The target is an HPr domain-containing protein from Lachnospiraceae.

Target sequence: MDGKCFHERREGKVEPIRVLFQSMEDCQRFVLAVENYPFNIDLRSGRHVIDGKSMLGILGFGLHRVLDLRLHTDDRKLAEEVLSKIEFCICRENMNIAI

Starting binder sequence: SVEEGKELILEIGKVMFNLDIAVNELRKLYPNSDEIQSLLDEIDEKRKEIDKAAMKIFDAIKKQ

Predicted starting complex, target first:
Amino acid sequence: MDGKCFHERREGKVEPIRVLFQSMEDCQRFVLAVENYPFNIDLRSGRHVIDGKSMLGILGFGLHRVLDLRLHTDDRKLAEEVLSKIEFCICRENMNIAI
Amino acid sequence: SVEEGKELILEIGKVMFNLDIAVNELRKLYPNSDEIQSLLDEIDEKRKEIDKAAMKIFDAIKKQ
């Protein structure tokens, strides 16, 4: 169960992939982009984990909260394809301005 | 109105979230029962069907 998970790397570090949904339309767009991929996708907040292919599950978490994304695949090509499709909701840490 | 319809879809999402919590608690209570785990998997499959229906309802609401 702790098997294949895609990890994004930056400067040799494993980077968490974070997403933010600002509307129900964003949630729907995300689900439509990922629902037909053959691997599991999790969205996590604290101890709660939901199926990233479930629009109702995402809505149950609530909008406007940053979630941790897990792609359960070791196929880098497929993982990068997914990340490209969901770029609209990916959060990147802004270290330069806040510090 | 469209906004009332969207709010009701959100309420359905909250109900499904609570169902997921209860399913997960049942999995923890009976981790070694293959029968219970299989039945809980069936519940998860039905939740997927409800999810797809909700997306279609959401699309229909947006056209109003």
């Amino acid at each position: 169960m702790d098997g294949k998970c895609f990890h994004e790397r930056r400067e040799g570090k494993v980077e968490p992939i974070r997403v933010l949904f600002q509307s129900m339309e964003d949630c729907q767009r995300f689900v439509l982009a990922v629902e037909n991929y053959p691997f599991n996708i999790d969205l996590r907040s604290g101890r709660h984990v939901i199926d990233g292919k479930s629009m109702l599950g995402i809505l149950g978490f609530g909008l406007h909260r940053v979630l941790d994304l897990r792609l359960h695949t070791d196929d880098r090509k497929l993982a990068e394809e997914v990340l490209s499709k969901i770029e609209f909701c990916i959060c990147r840490e802004n270290m330069n301005i806040a510090i | 109105s469209v906004e009332e319809g969207k709010e009701l879809i959100l309420e359905i999402g909250k109900v499904m979230f609570n169902l997921d919590i209860a399913v997960n608690e049942l999995r923890k209570l009976y981790p070694n029962s293959d029968e219970i785990q299989s039945l809980l998997d069936e519940i998860d499959e039905k939740r997927k069907e409800i999810d797809k229906a909700a997306m279609k309802i959401f699309d229909a609401i947006k056209k109003q």

Every structure and binding outcome here is a computed prediction, not a measurement.

Q: Where does the K6W+D59T variant stand relative to the reference, the best design so far and at this step the starting binder?

A: Behind it in predicted binding. Binder Lys6 lies against target Met24 and forms a salt bridge with target Glu25; tryptophan touches both but cannot pair charges. Binder Thr59 keeps the aspartate's hydrogen bond to target Gln28, so the lost bridge is the likelier cause, though neither replacement is tested alone.

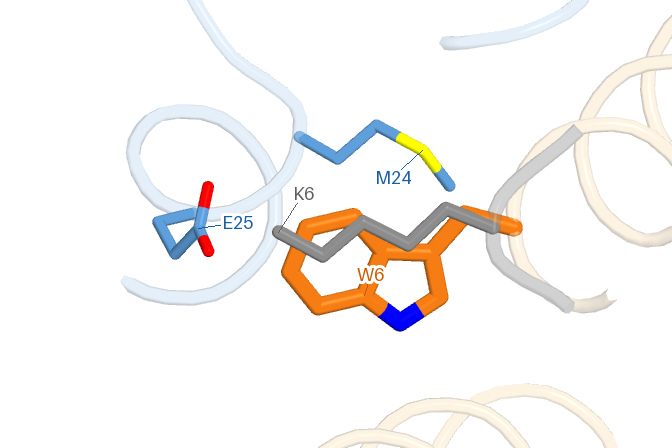
K6W beside target Met24 and Glu25, with the old side chain gray, the new one orange and target residues blue. Dashes in these pictures mark polar contacts in a single prediction; the text counts only contacts that most of the models share.

Q: Suppose K6Y+F17N is introduced into the binder. What happens to binding?

A: It is predicted to weaken. Tyr6 keeps target Met24 but loses the salt bridge. Binder Phe17 covers target Ile50, Gly60 and Phe61, whereas the smaller, polar asparagine holds only Gly60. Either loss could matter.

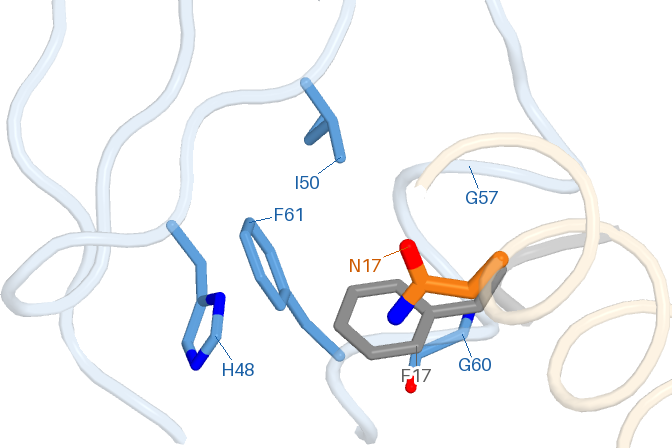
F17N with target Ile50, Gly60 and Phe61.

Q: Weaker or stronger: the binder with M55V+K62N?

A: Weaker, as modelled. Binder Met55 spans a hydrophobic patch of target Val31, Leu32 and Met55, and the shorter valine reaches only the last. Binder Lys62 hydrogen-bonds to target Gln28, while asparagine merely grazes target Glu25. Both positions may need their reach.

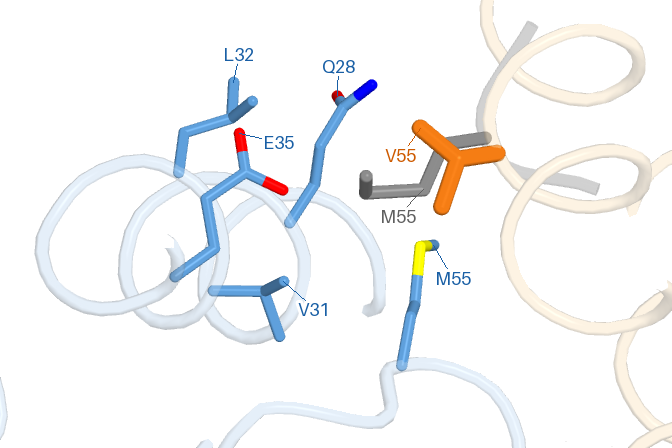
M55V with target Val31, Leu32 and Met55.

Q: How does the D51L variant compare with the reference?

A: It falls far behind in predicted binding, with no reliable placement on the target. Binder Asp51 hydrogen-bonds to target Ser54 and to the backbone of target Met55 and Leu56. Aspartate suits the exposed amides at the start of a helix like this one, and leucine cannot accept such bonds.

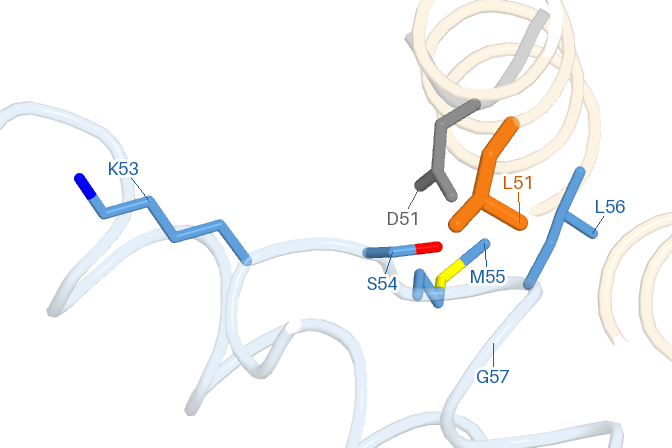
D51L laid onto the earlier design's pose, near target Ser54, Met55 and Leu56.

Q: If the binder takes K14Q+F58Y, what becomes of its binding?

A: It is expected to weaken. Binder position 14 only brushes target Gly60 either way. Binder Phe58 rests on target Met24, Glu25 and Gln28; tyrosine rests on target Met24, Gln28 and Met55 and hydrogen-bonds to Glu25, whose salt bridge shifts from binder Lys6 to Lys62. The new bonds may not repay that rearrangement.

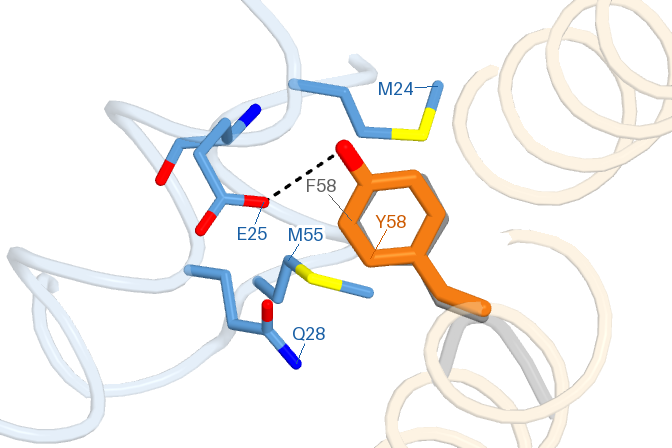
F58Y among target Met24, Glu25, Gln28 and Met55.

Q: Is the binder weaker or stronger with F58K?

A: Far weaker, by prediction, and no convincing bound arrangement emerges. A flexible, charged lysine probably cannot replace the broad ring lying across target Met24, Glu25 and Gln28, even with a glutamate nearby.

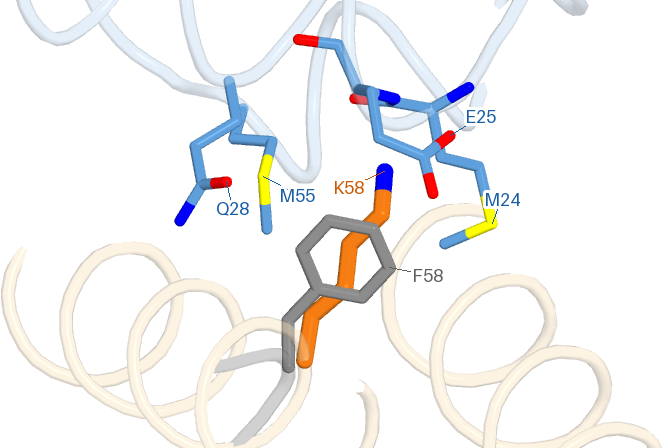
F58K laid onto the earlier design's pose, near target Met24, Glu25 and Gln28.

Q: Where does G13L put the binder relative to the reference?

A: Far behind in computed binding, without a trustworthy pose. Binder Gly13 lightly touches target Leu56, Leu59 and Gly60. Having no side chain probably lets the binder's first helix approach closely, leaving no room for leucine.

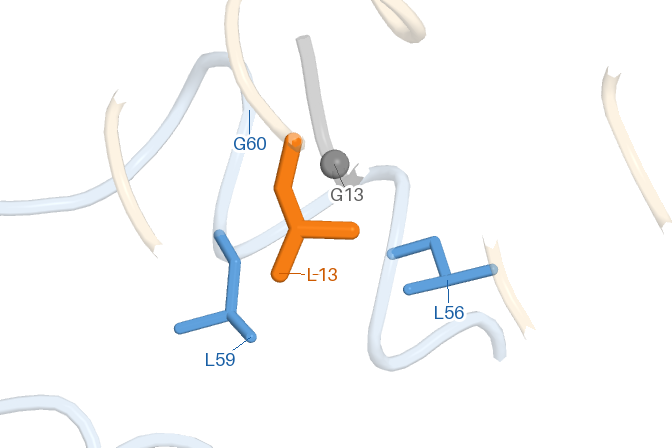
G13L facing target Leu56, Leu59 and Gly60.

Q: Suppose this step brings in L10R. How does binding respond?

A: Little change is predicted. Binder Leu10 contacts target Leu59, while arginine leans on target Met24 instead. Its long hydrocarbon stem may trade one contact for a comparable one. The reference keeps leucine.

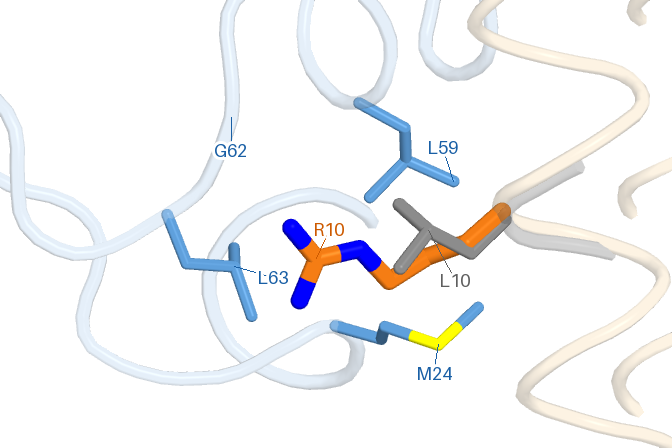
L10R near target Met24 and Leu59.

Q: Weaker or stronger: the binder with N18D+I21Q?

A: Stronger, as predicted, and both replacements enter the reference. Binder Ile21 has no lasting contact, but glutamine lies against target His48 and hydrogen-bonds to it and to the backbone of target Val49. Binder Arg47 also gains a salt bridge to target Asp51 and a hydrogen bond to target Ser54. Binder position 18 has no steady contact before or after, so Gln21 is the plausible, unproven contributor.

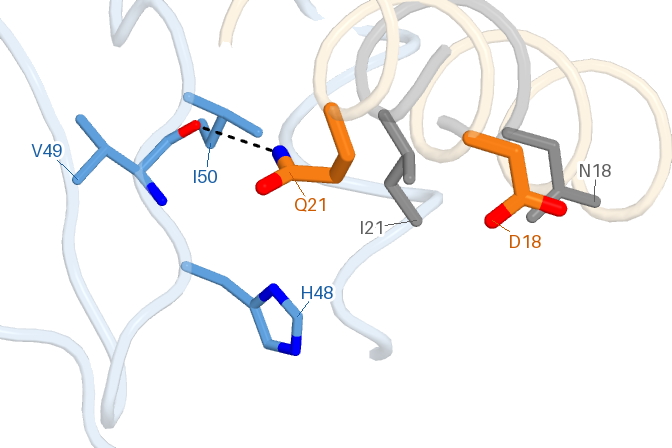
N18D+I21Q with target His48, Val49 and Ile50.

Q: Where does the D51P variant stand against the reference?

A: Far behind in predicted binding, with no dependable pose. Proline removes the carboxylate that bonds to target Ser54 and the backbone of target Met55 and Leu56, and it may also distort the binder's second helix.

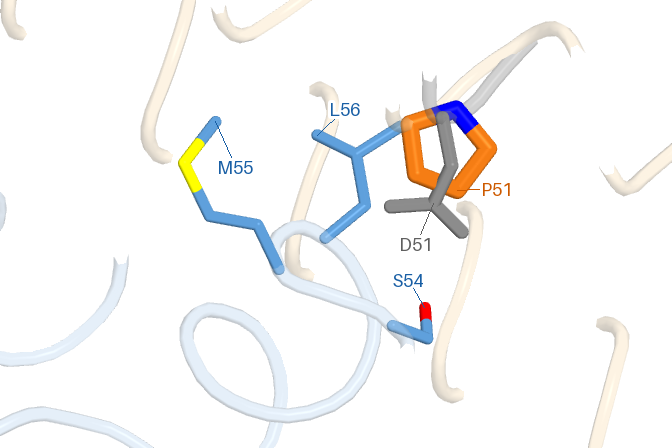
D51P laid onto the earlier design's pose, beside target Ser54, Met55 and Leu56.

Q: What happens to binding if G13N+D59T is introduced?

A: It is predicted to weaken sharply. Binder Asn13 touches target Leu56 and bonds to its backbone, but binder Leu10 loses target Leu59, and binder Ile12 and Met16 lose Leu56. Thr59 still bonds to target Gln28. New polar contacts, including a salt bridge from binder Lys52 to target Glu35, do not compensate. As with G13L, a side chain here probably pries the surfaces apart.

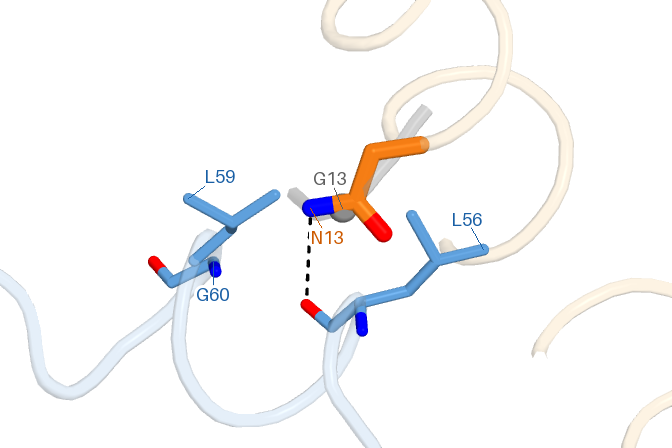
G13N facing target Leu56, Leu59 and Gly60.

Q: Does L10H+G13K make binding weaker or stronger?

A: Much weaker, by prediction. The complex is too uncertain to show what replaces the old contacts around target Leu59. Crowding at binder position 13 would fit the earlier steps, although His10 may contribute.

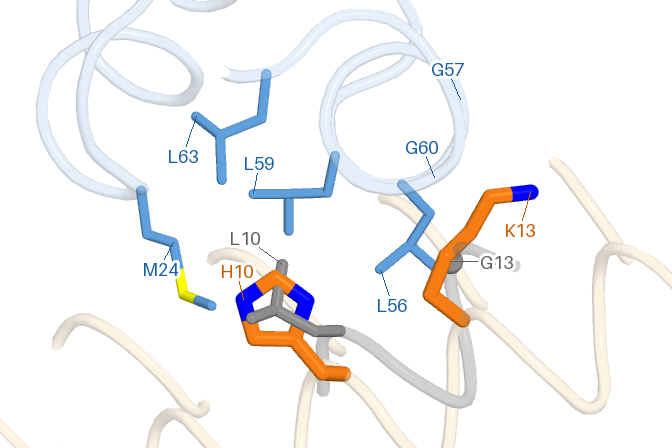
L10H+G13K with target Met24, Leu56, Leu59 and Gly60.

Q: How does the R47Y+A54V variant stand beside the reference?

A: Behind it in modelled binding. Binder Tyr47 touches target Leu56 and bonds to the backbone of target Gly57, but gives up arginine's links to target Asp51 and Ser54. Binder Val54 contacts Leu56 as alanine does. Binder Ile12 also loses Leu56, and binder Gln21 its backbone bond, so the missing salt bridge is only one possible cause.

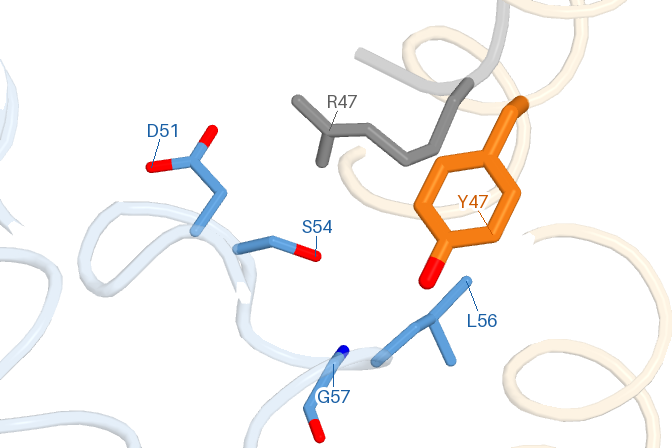
R47Y with target Asp51, Ser54, Leu56 and Gly57.

Q: Suppose the binder receives M16V+D34S. What happens to its binding?

A: It is predicted to improve, and both replacements are carried forward. Binder Val16 sits on target Leu56 as methionine does, and binder position 34 has no steady contact in either form. Binder Asn24 gains a hydrogen bond to the backbone of target Val49. The helix may settle differently, but the contacts do not show which replacement helps.

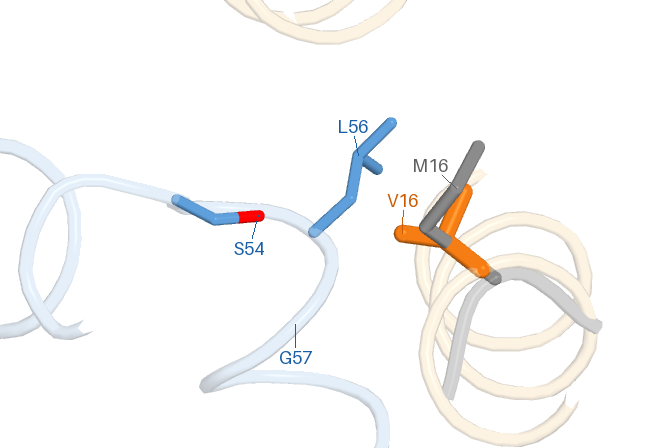
M16V near target Ser54, Leu56 and Gly57.

Q: Weaker or stronger: the binder with K6I+Q21I?

A: Far weaker, as computed. Binder Ile6 loses the salt bridge to target Glu25 and scarcely reaches target Met24. Binder Ile21 only skims target His48, losing glutamine's hydrogen bonds, and binder Asn24 lets go of target Val49. Removing polar anchors at two separate places on the first helix probably compounds the cost.

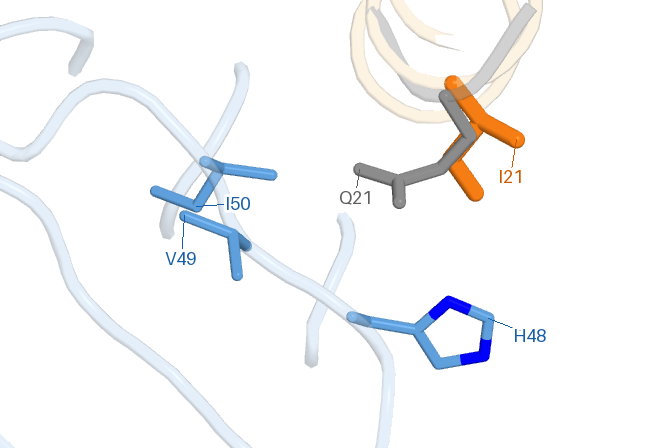
Q21I beside target His48, Val49 and Ile50.

Q: Where does R47K leave the binder relative to the reference?

A: Behind it in predicted binding. Lysine keeps the charge but holds neither target Asp51 nor Ser54, suggesting that arginine's reach and forked tip matter. Binder Leu10 also loses a contact with target Met24, and binder Asn24 its bond to target Val49.

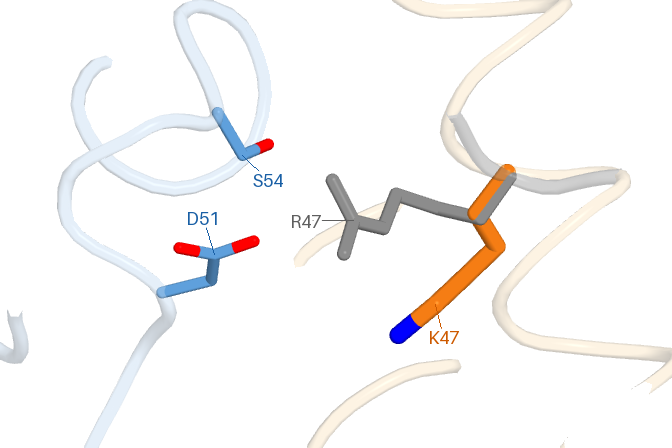
R47K with target Asp51 and Ser54.

Q: If this step introduces I9Y+D51E, what follows for binding?

A: It is expected to weaken. Binder Tyr9 adds target Leu56 and Leu59 to isoleucine's contact with target Met24, and binder Glu51 keeps the aspartate's bonds. However, binder Arg47 loses target Ser54, and binder Phe58 loses target Glu25. The larger side chains may strain the fit, though the contacts give no clear explanation.

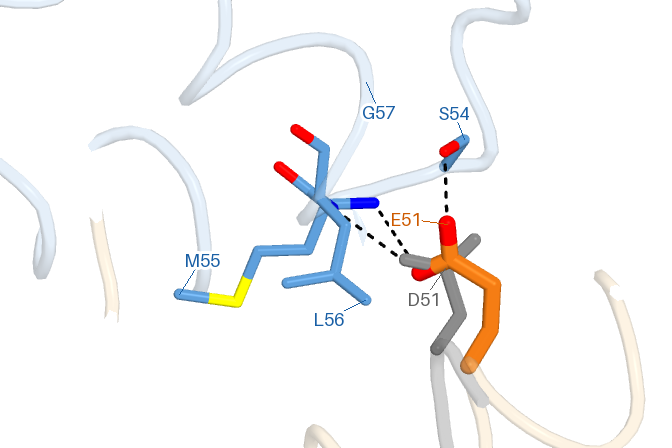
D51E with target Ser54, Met55 and Leu56.

Q: Is binding weaker or stronger with D20Q?

A: Stronger, by prediction, and Gln20 joins the reference. Binder Asp20 has no steady contact, whereas glutamine lies on target Ile50 and hydrogen-bonds to target Ser54 and the backbone of target Asp51. A longer, neutral side chain able to donate hydrogen bonds seems to suit this spot, even though binder Arg47 gives up its own bond to Ser54.

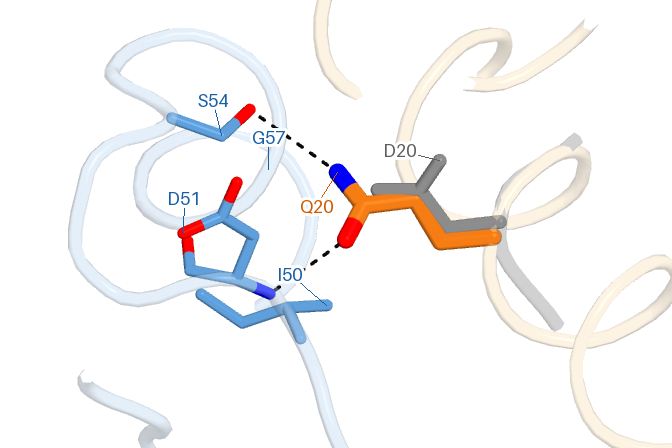
D20Q with target Ile50, Asp51 and Ser54.

Q: Where does the K6R variant stand relative to the reference?

A: About level in predicted binding, so Lys6 stays. Arginine preserves both the contact with target Met24 and the salt bridge to target Glu25, suggesting that either long, positive side chain serves here.

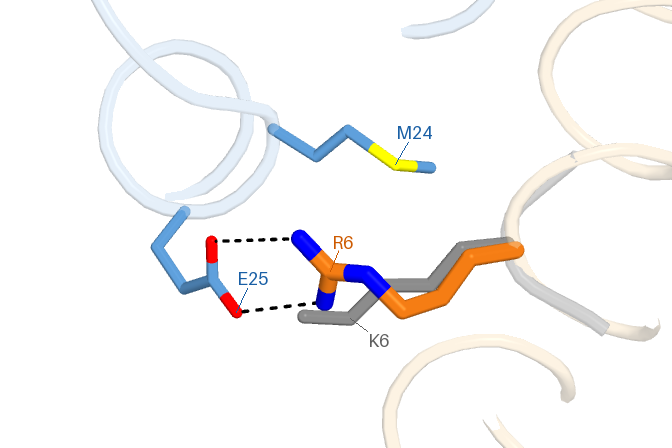
K6R beside target Met24 and Glu25.

The best design overall carries M16V+N18D+D20Q+I21Q+D34S. Its interface is modelled with confidence, and it is predicted to bind far better than the starting binder.

Final binder sequence: SVEEGKELILEIGKVVFDLQQAVNELRKLYPNSSEIQSLLDEIDEKRKEIDKAAMKIFDAIKKQ

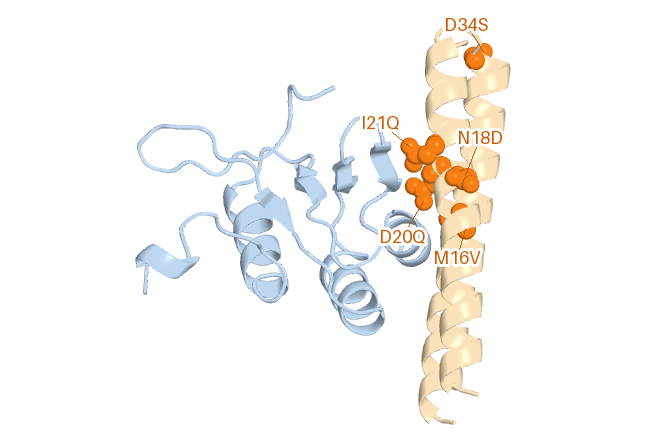
The whole final complex, with the target pale blue, the binder pale orange and side chains that differ from the start as orange spheres.

For this target, the predictions favor a close hydrophobic fit bordered by well-placed polar groups. On the binder's first helix, that means glycine at 13, with Ile9, Leu10, Ile12 and Val16 covering target Met24, Leu56 and Leu59, and aromatic Phe17 over target Ile50, Gly60 and Phe61. Position 10 also tolerates arginine. The amides of binder Gln20, Gln21 and Asn24 bond along the target strand from His48 to Asp51, and lysine or arginine at 6 pairs with target Glu25.

On the second helix, they favor aspartate at 51 for target Ser54 and the backbone just beyond it, arginine at 47 for target Asp51, a long hydrophobic side chain at 55 for target Val31 and Leu32, and phenylalanine at 58 against target Met24. Binder Asp59 and Lys62 add hydrogen bonds to target Gln28.

The predictions weigh most heavily against bulk at binder position 13, loss of the carboxylate at 51 and lysine at 58, and also against stripping the polar groups from 6 and 21 together. Even a conservative replacement such as R47K is disfavored when it keeps the charge but no longer holds its partner.